Engineer: The target is an IPExxxVDY family protein from a Flavobacteriaceae bacterium.

Target sequence: MGQKIYHLEVEEYPVEEYWMAVHSPVEAHQIAFYINQHSSILLKRSQKDLENIRKQGPFQLFEWEDLYTDTKCLLLSNKTIEEKSSPLSKNGTLFELPERNEVSLFTEFKQTDFFIKSTENTLLTTLQNKLRKWPLISMCYRISLEKISSQSNQILE

Starting minibinder: QMSLAEERRELWRRYDEAFDEWAELRRANSSGGGEYSDEELLERYNKIVEAMKELAALARRRRQ

Predicted structure:
């Protein structure tokens, strides 16, 4: 919330949903640890693992919330390995070979490793600046709500 | 013998305890009262990582 808006279209609810993509070969807990060491928030692993819209998963979720300011931050893993057995034959012999496929939480963003969501724009900007200083982050950048909102509503419900 | 649900609950309890302990030590260092070494903080963090690894292994066993 930087500047006051002078026009009085206050019937619209403010957008409290800001997103960024993170590309990195590290594990989700390593990103959470780096954030926890270099910022004022403490991301904690949630018991609620996520599924994508195709019911594939699990995808890891880390959460932080400050009830005093009503500020929230999520770290989402966008990739996981789904292992599944394939039936092989009707010849009276069944061979089950493990099939390992990488799946994405947000199916339209297959190249992204993680997402970070916050209800506070300035917090997300601070985290982006901290992550850019870490050499193990290949890239991080903001994503418009328009591009992600259709799937995010179904996944985070 | 523990069920998978009981084992999952116990692993999450261990994670919660390890996280809260680490967070308390980190908070204490920030306040400047009782300084804890980087090794002590790392030891506590490693407990968190071990609990997360066990939760991941349990999830793989459930997919049979």
């Amino acid at each position: 919330m930087g500047q006051k808006i002078y026009h009085l279209e206050v019937e619209e609810y403010p957008v409290e949903e800001y997103w960024m993509a993170v590309h990195s070969p590290v594990e989700a807990h390593q990103i959470a640890f780096y954030i926890n060491q270099h910022s004022s928030i403490l991301l904690k692993r949630s018991q609620k693992d996520l599924e994508n819209i195709r019911k594939q998963g699990p995808f890891q979720l880390f959460e932080w919330e400050d009830l005093y300011t009503d500020t929230k931050c999520l770290l989402l893993s966008n990739k996981t390995i789904e292992e599944k057995s394939s039936p092989l034959s009707k010849n009276g012999t069944l061979f089950e070979l493990p099939e390992r496929n990488e799946v994405s939480l947000f199916t339209e963003f297959k190249q992204t490793d993680f997402f970070i969501k916050s209800t506070e724009n300035t917090l997300l900007t601070t985290l982006q600046n901290k992550l850019r200083k870490w050499p193990l982050i290949s890239m991080c950048y903001r994503i418009s709500l328009e591009k992600i909102s259709s799937q995010s509503n179904q996944i985070l419900e | 013998q523990m069920s998978l649900a009981e084992e999952r609950r116990e692993l999450w309890r261990r994670y919660d305890e390890a996280f809260d302990e680490w967070a308390e030590l980190r908070r204490a260092n920030s306040s400047g009262g009782g300084e804890y070494s980087d090794e002590e903080l790392l030891e506590r963090y490693n407990k968190i990582v071990e609990a997360m690894k066990e939760l991941a292994a349990l999830a793989r066993r459930r997919r049979q």

Analyst: Everything said here about structures and binding comes from computational prediction, not measurement.

Engineer: The binder's F19, on helix 1, packs against target loop residues L42, L43 and K44. If the design acquires F19Y, which way would binding move?

Analyst: Downward, the predictions say. Tyrosine hydrogen-bonds to the backbone of target L42 but no longer packs on that residue. The polar bond may not repay the lost hydrophobic contact.

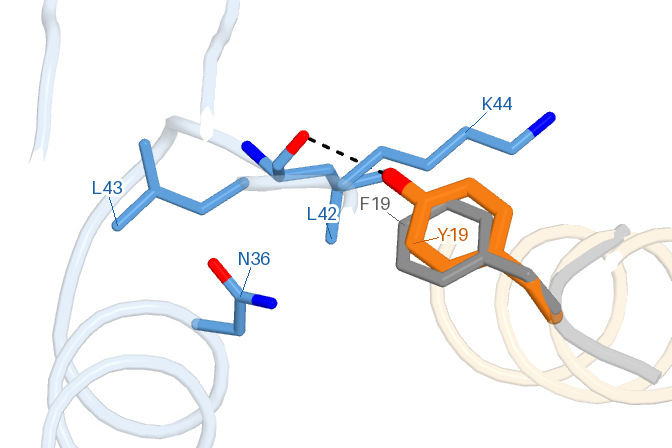
F19Y near target L42, L43 and K44, with the old side chain gray, the new one orange and target residues blue. Throughout, dashed lines are the polar contacts of just the one model drawn; some don't hold up in repeat predictions, and the text doesn't count them.

Engineer: Does the binder bind better with F19H at that same spot?

Analyst: No, it is predicted to bind worse. Histidine keeps target L42 and K44 but loses L43, although binder R26 gains a bond to the backbone of target I41. A smaller, more polar ring probably covers this patch less well, so F19 stays.

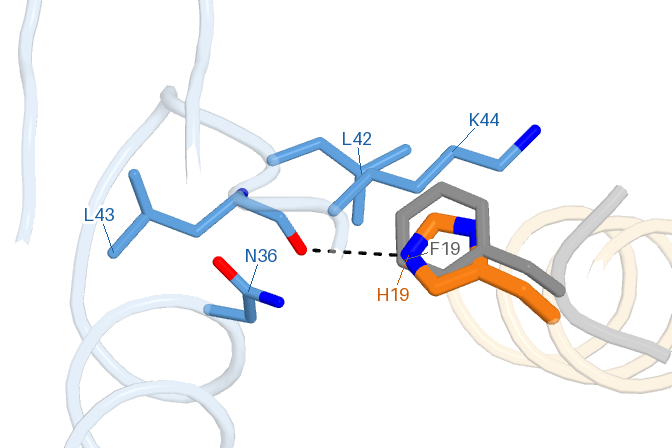
F19H beside target L42, L43 and K44.

Engineer: On binder helix 2, M52 touches target H29, R45 and F62. Does M52L do anything to binding?

Analyst: Yes, it strengthens predicted binding, and this becomes the working design. Leucine keeps H29 and R45 but loses F62, so the contacts don't explain the gain. Its lower flexibility and good fit in helices may help.

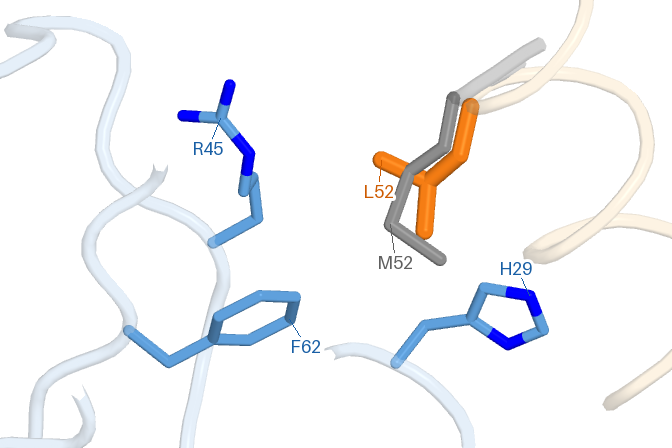
M52L with target H29, R45 and F62.

Engineer: Binder W12, on helix 1, lies against target loop residues R45, S46 and Q47. Does W12Y sacrifice binding strength?

Analyst: Yes, a great deal in the model. Tyrosine touches S46 and Q47 but trades packing on R45 for a bond to its backbone. Binder R8 gains a salt bridge to target D49, yet also nears the like-charged R45. The loop seems to need tryptophan's broad face.

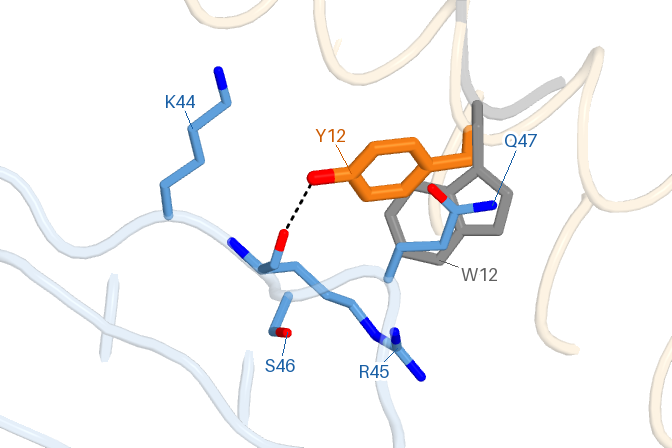
W12Y along target R45, S46 and Q47.

Engineer: Binder R26 hydrogen-bonds to the backbone of target N36 and S39 and packs on target L42. Where would R26Y take binding?

Analyst: Most likely downward. Tyrosine gives up those contacts to pack on target Q37 and bond to its backbone, while binder R63 picks up target P58. A rigid ring may be unable to follow a flexible chain's path toward target L42.

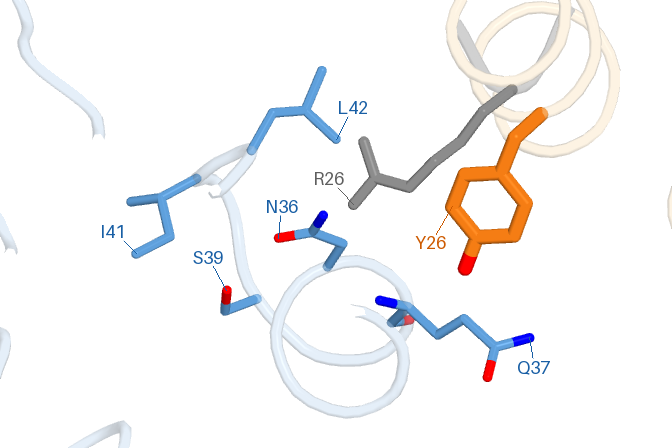
R26Y among target N36, Q37, S39 and L42.

Engineer: Binder R8 bonds to the backbone of target Q47, beside W12's patch. Is binding better with R8V and W12Y together?

Analyst: No, it is predicted to be far worse, and no reliable bound arrangement emerges. Valine's side chain cannot hydrogen-bond, but W12Y is already very costly alone, so R8V's share is unclear.

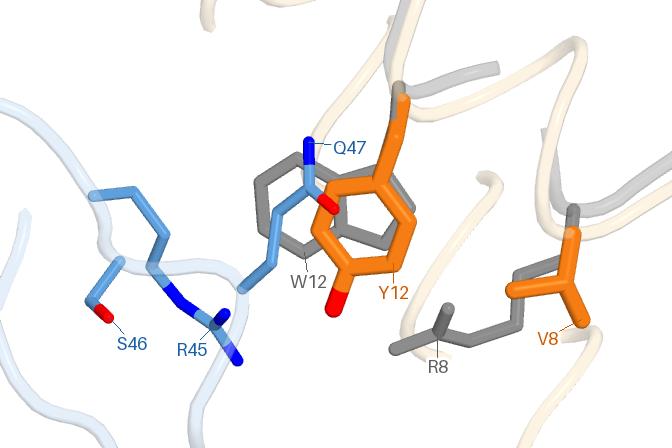
R8V and W12Y near target R45, S46 and Q47.

Engineer: Binder D20 forms a salt bridge with target K44, and L52 packs on target H29 and R45. Does pairing D20E with L52S affect binding?

Analyst: Yes, it weakens computed binding. Glutamate keeps the salt bridge, while position 52 loses its packing and instead makes a backbone hydrogen bond to R45. I suspect the small, polar serine, though neither substitution appears alone.

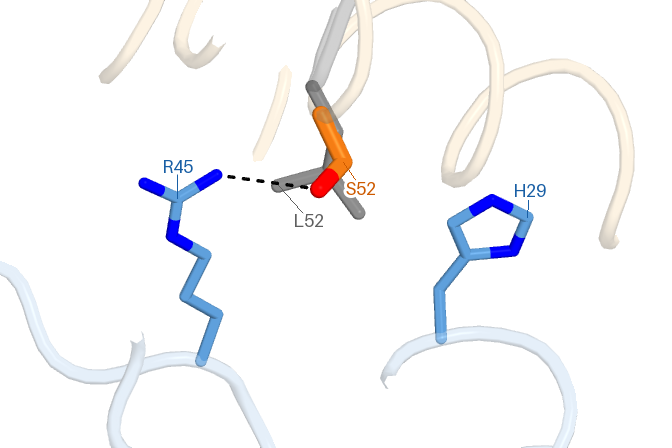
L52S beside target H29 and R45.

Engineer: Binder W22 rests on F33 and N36 of a target helix and on target L42. Does W22Y cost binding strength?

Analyst: No, predicted strength improves, and Y22 joins the working design. Tyrosine keeps F33 and L42, while packing on N36 and binder D20's salt bridge both go. The smaller ring may seat more comfortably, though the contacts alone don't show why.

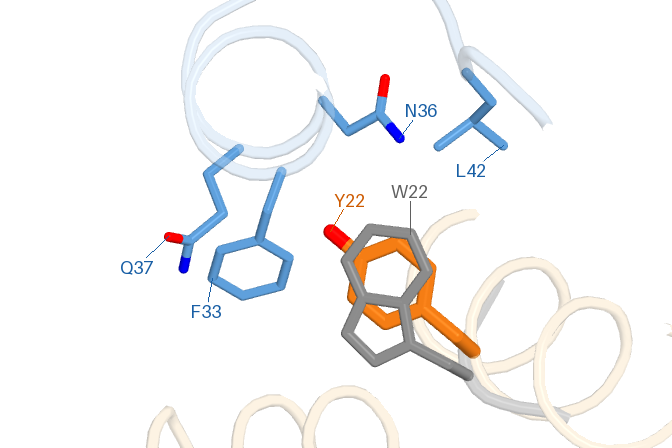
W22Y with target F33, N36, Q37 and L42.

Engineer: The binder's own L42, on helix 2, has no consistent target contact. Which way would L42A move binding?

Analyst: Probably nowhere; the prediction stays flat. Alanine makes no steady contact either, and binder Y45 loses a hydrogen bond to target H29 at no evident cost. The working design keeps leucine.

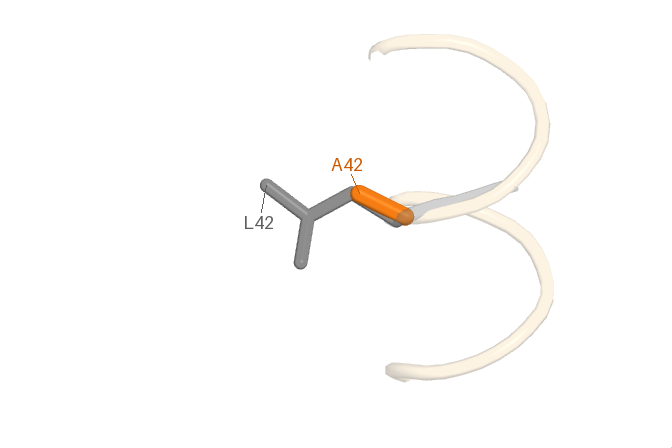
Binder L42A, with no target residue close enough to draw.

Engineer: Binder Y22 packs on target F33 and L42. Does the binder do better with Y22F?

Analyst: No, about the same in the model. Phenylalanine holds both contacts and adds target N36, while binder L41 reaches F33. The ring apparently matters more than its hydroxyl. Y22 stays.

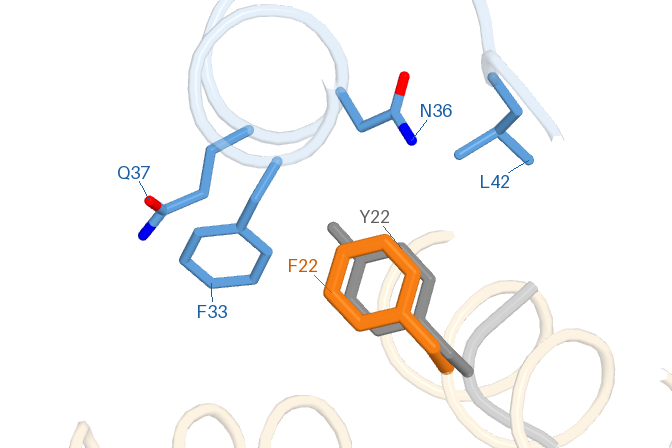
Y22F with target F33, N36, Q37 and L42.

Engineer: Binder W12 covers target R45 through Q47, and D20 now only grazes target K44. Do W12L and D20L together change binding?

Analyst: Yes, they weaken it sharply in the predictions, leaving no dependable pose. The two can't be separated, but D20's marginal role and the W12Y result point toward the missing tryptophan.

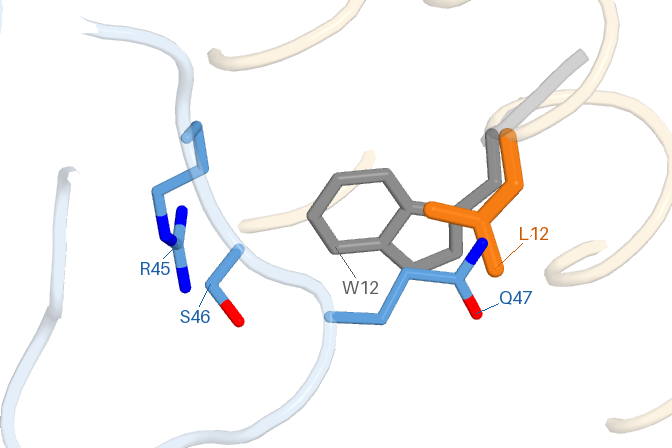
W12L laid onto the earlier design's pose, beside target R45, S46 and Q47.

Engineer: Binder Y15 packs on target K44 and R45 and bonds to R45's backbone, while S30 has no steady partner. Do Y15H and S30R together sacrifice strength?

Analyst: No, predicted strength rises, and both carry forward. Histidine keeps only K44, while arginine reaches target S40 and binder L42 meets target F33. Binder Y45 loses a bond to target H29, and L52 loses its packing there. Arginine's longer reach may outweigh the losses, but neither substitution is isolated.

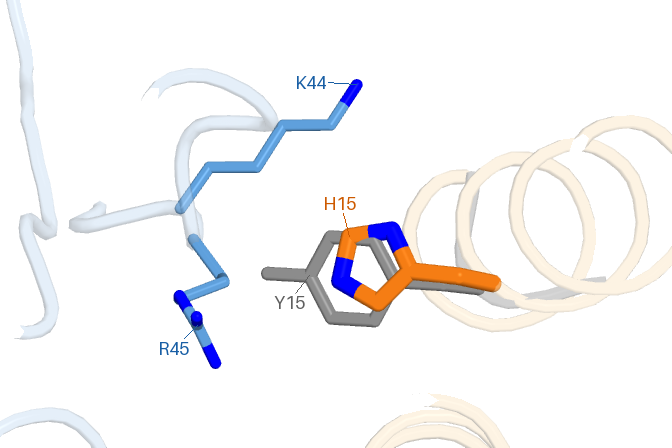
Y15H beside target K44 and R45.

Engineer: Binder R26 now bonds to the backbone of target N36, S39 and I41 and touches target L42. Y45, on helix 2, packs on target H29 and F33 and bonds to H29's backbone. With R26M and Y45W, where would binding go?

Analyst: Upward, most likely, and both enter the working design. Tryptophan keeps tyrosine's contacts and adds target A32 and F62. Methionine packs on target N36, Q37 and L42, while binder R30 picks up backbone bonds to N36 and I41. Binder Y22 shifts its hydrogen bond from Q37 to N36, and binder L41 leaves Q37. Broader hydrophobic packing, with R30 taking over the polar role, could explain the pair's gain.

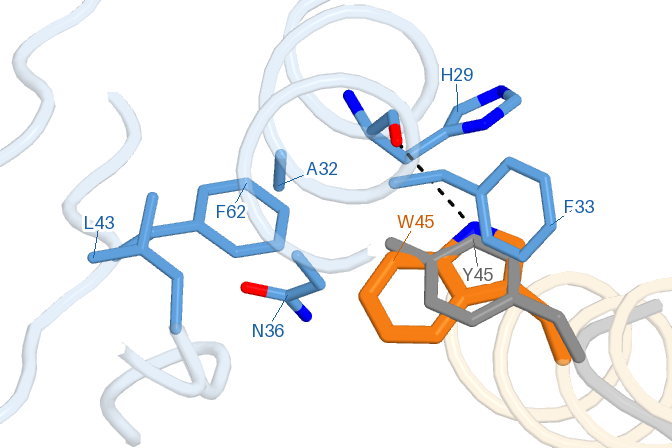
Y45W among target H29, A32, F33 and F62.

Engineer: Binder F19 still covers target L42 through K44, and R30 bonds to the backbone of target N36, S39, S40 and I41. Is binding better with F19T and R30F?

Analyst: No, far worse by prediction. Threonine touches only K44, and phenylalanine, unable to donate side-chain hydrogen bonds, finds no lasting contact. Binder W12 also loses target R45, and H15 and D16 lose K44. Helix 1 seems to loosen along the loop, and either substitution could contribute.

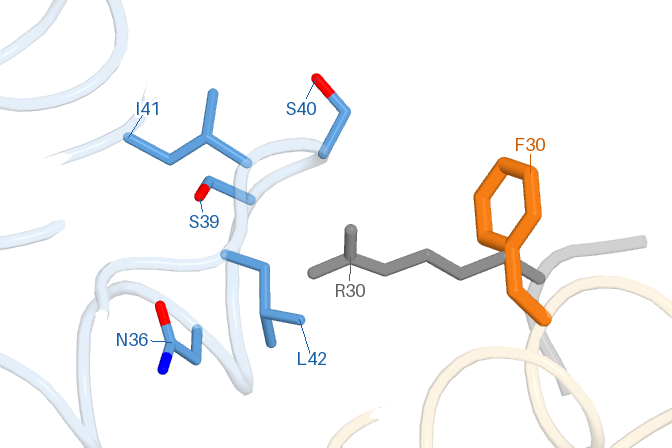
R30F near target N36, S39, S40 and I41.

Engineer: Now that binder L42 packs on target F33, does L42A do anything?

Analyst: Not really, it is predicted to be neutral. Alanine still touches F33, so bulk seems unnecessary here. Binder Y22's hydrogen bond moves from target N36 to Q37, and binder D38 loses its bond to Q37. Leucine stays.

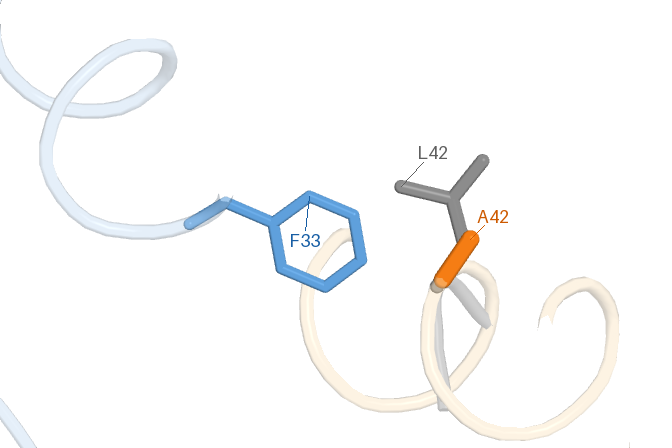
Binder L42A beside target F33.

Engineer: With binder F19 on the target loop and binder L42 on target F33, does combining F19G and L42Q give up strength?

Analyst: Yes, modelled strength falls. Glutamine still packs on F33, but glycine has no steady contact. Binder H15 loses target K44, and the bonds from Y22 to target N36 and D38 to target Q37 disappear. Since binder position 42 tolerates alanine, the likelier cause is glycine, which removes the ring and can destabilize a helix.

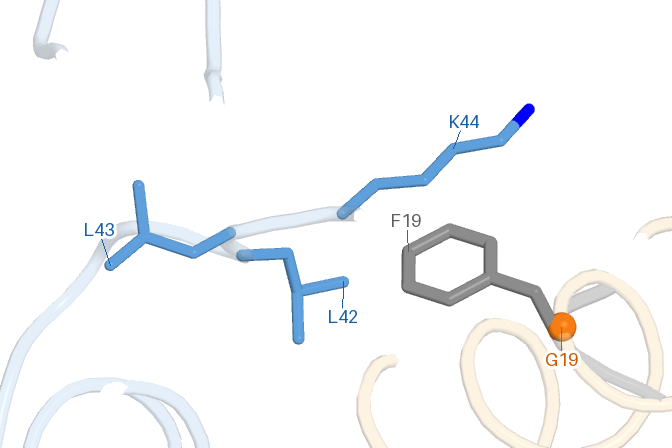
F19G beside target L42, L43 and K44.

Engineer: Which design is best overall?

Analyst: The one carrying Y15H, W22Y, R26M, S30R, Y45W and M52L. It is predicted to bind far better than the start, with a confidently modelled interface.

Final sequence: QMSLAEERRELWRRHDEAFDEYAELMRANRSGGGEYSDEELLERWNKIVEALKELAALARRRRQ

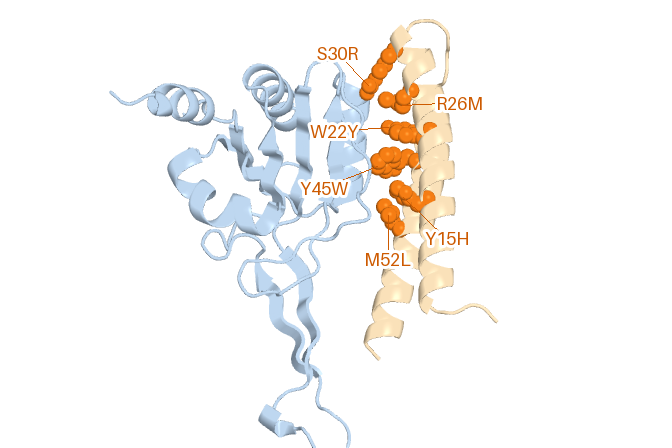
The final complex, with the target pale blue, the binder pale orange and side chains that differ from the start as orange spheres.

Engineer: What does this target want from a binder?

Analyst: Along the target's loop from L42 to Q47, the predictions favor tryptophan at binder position 12 and phenylalanine at 19. Around them, binder R8 bonds to Q47's backbone, while H15 and D16 engage K44.

By the target's F33 and N36, they favor tyrosine or phenylalanine over tryptophan at binder position 22, then a flexible methionine at 26 alongside an arginine at 30 that bonds to the target's backbone. On helix 2, they favor tryptophan at 45 across target H29, A32, F33 and F62, and leucine at 52 against target R45, with binder V49 on H29. The gains involving 15, 26, 30 and 45 come in pairs, so their individual credit is uncertain. Binder position 42 appears tolerant.

The predictions argue against replacing W12, putting smaller or more polar residues at 19, or placing tyrosine at 26. Less certainly, they disfavor phenylalanine at 30 and serine at 52. At 12 and 19, a new hydrogen bond does not appear to make up for lost packing.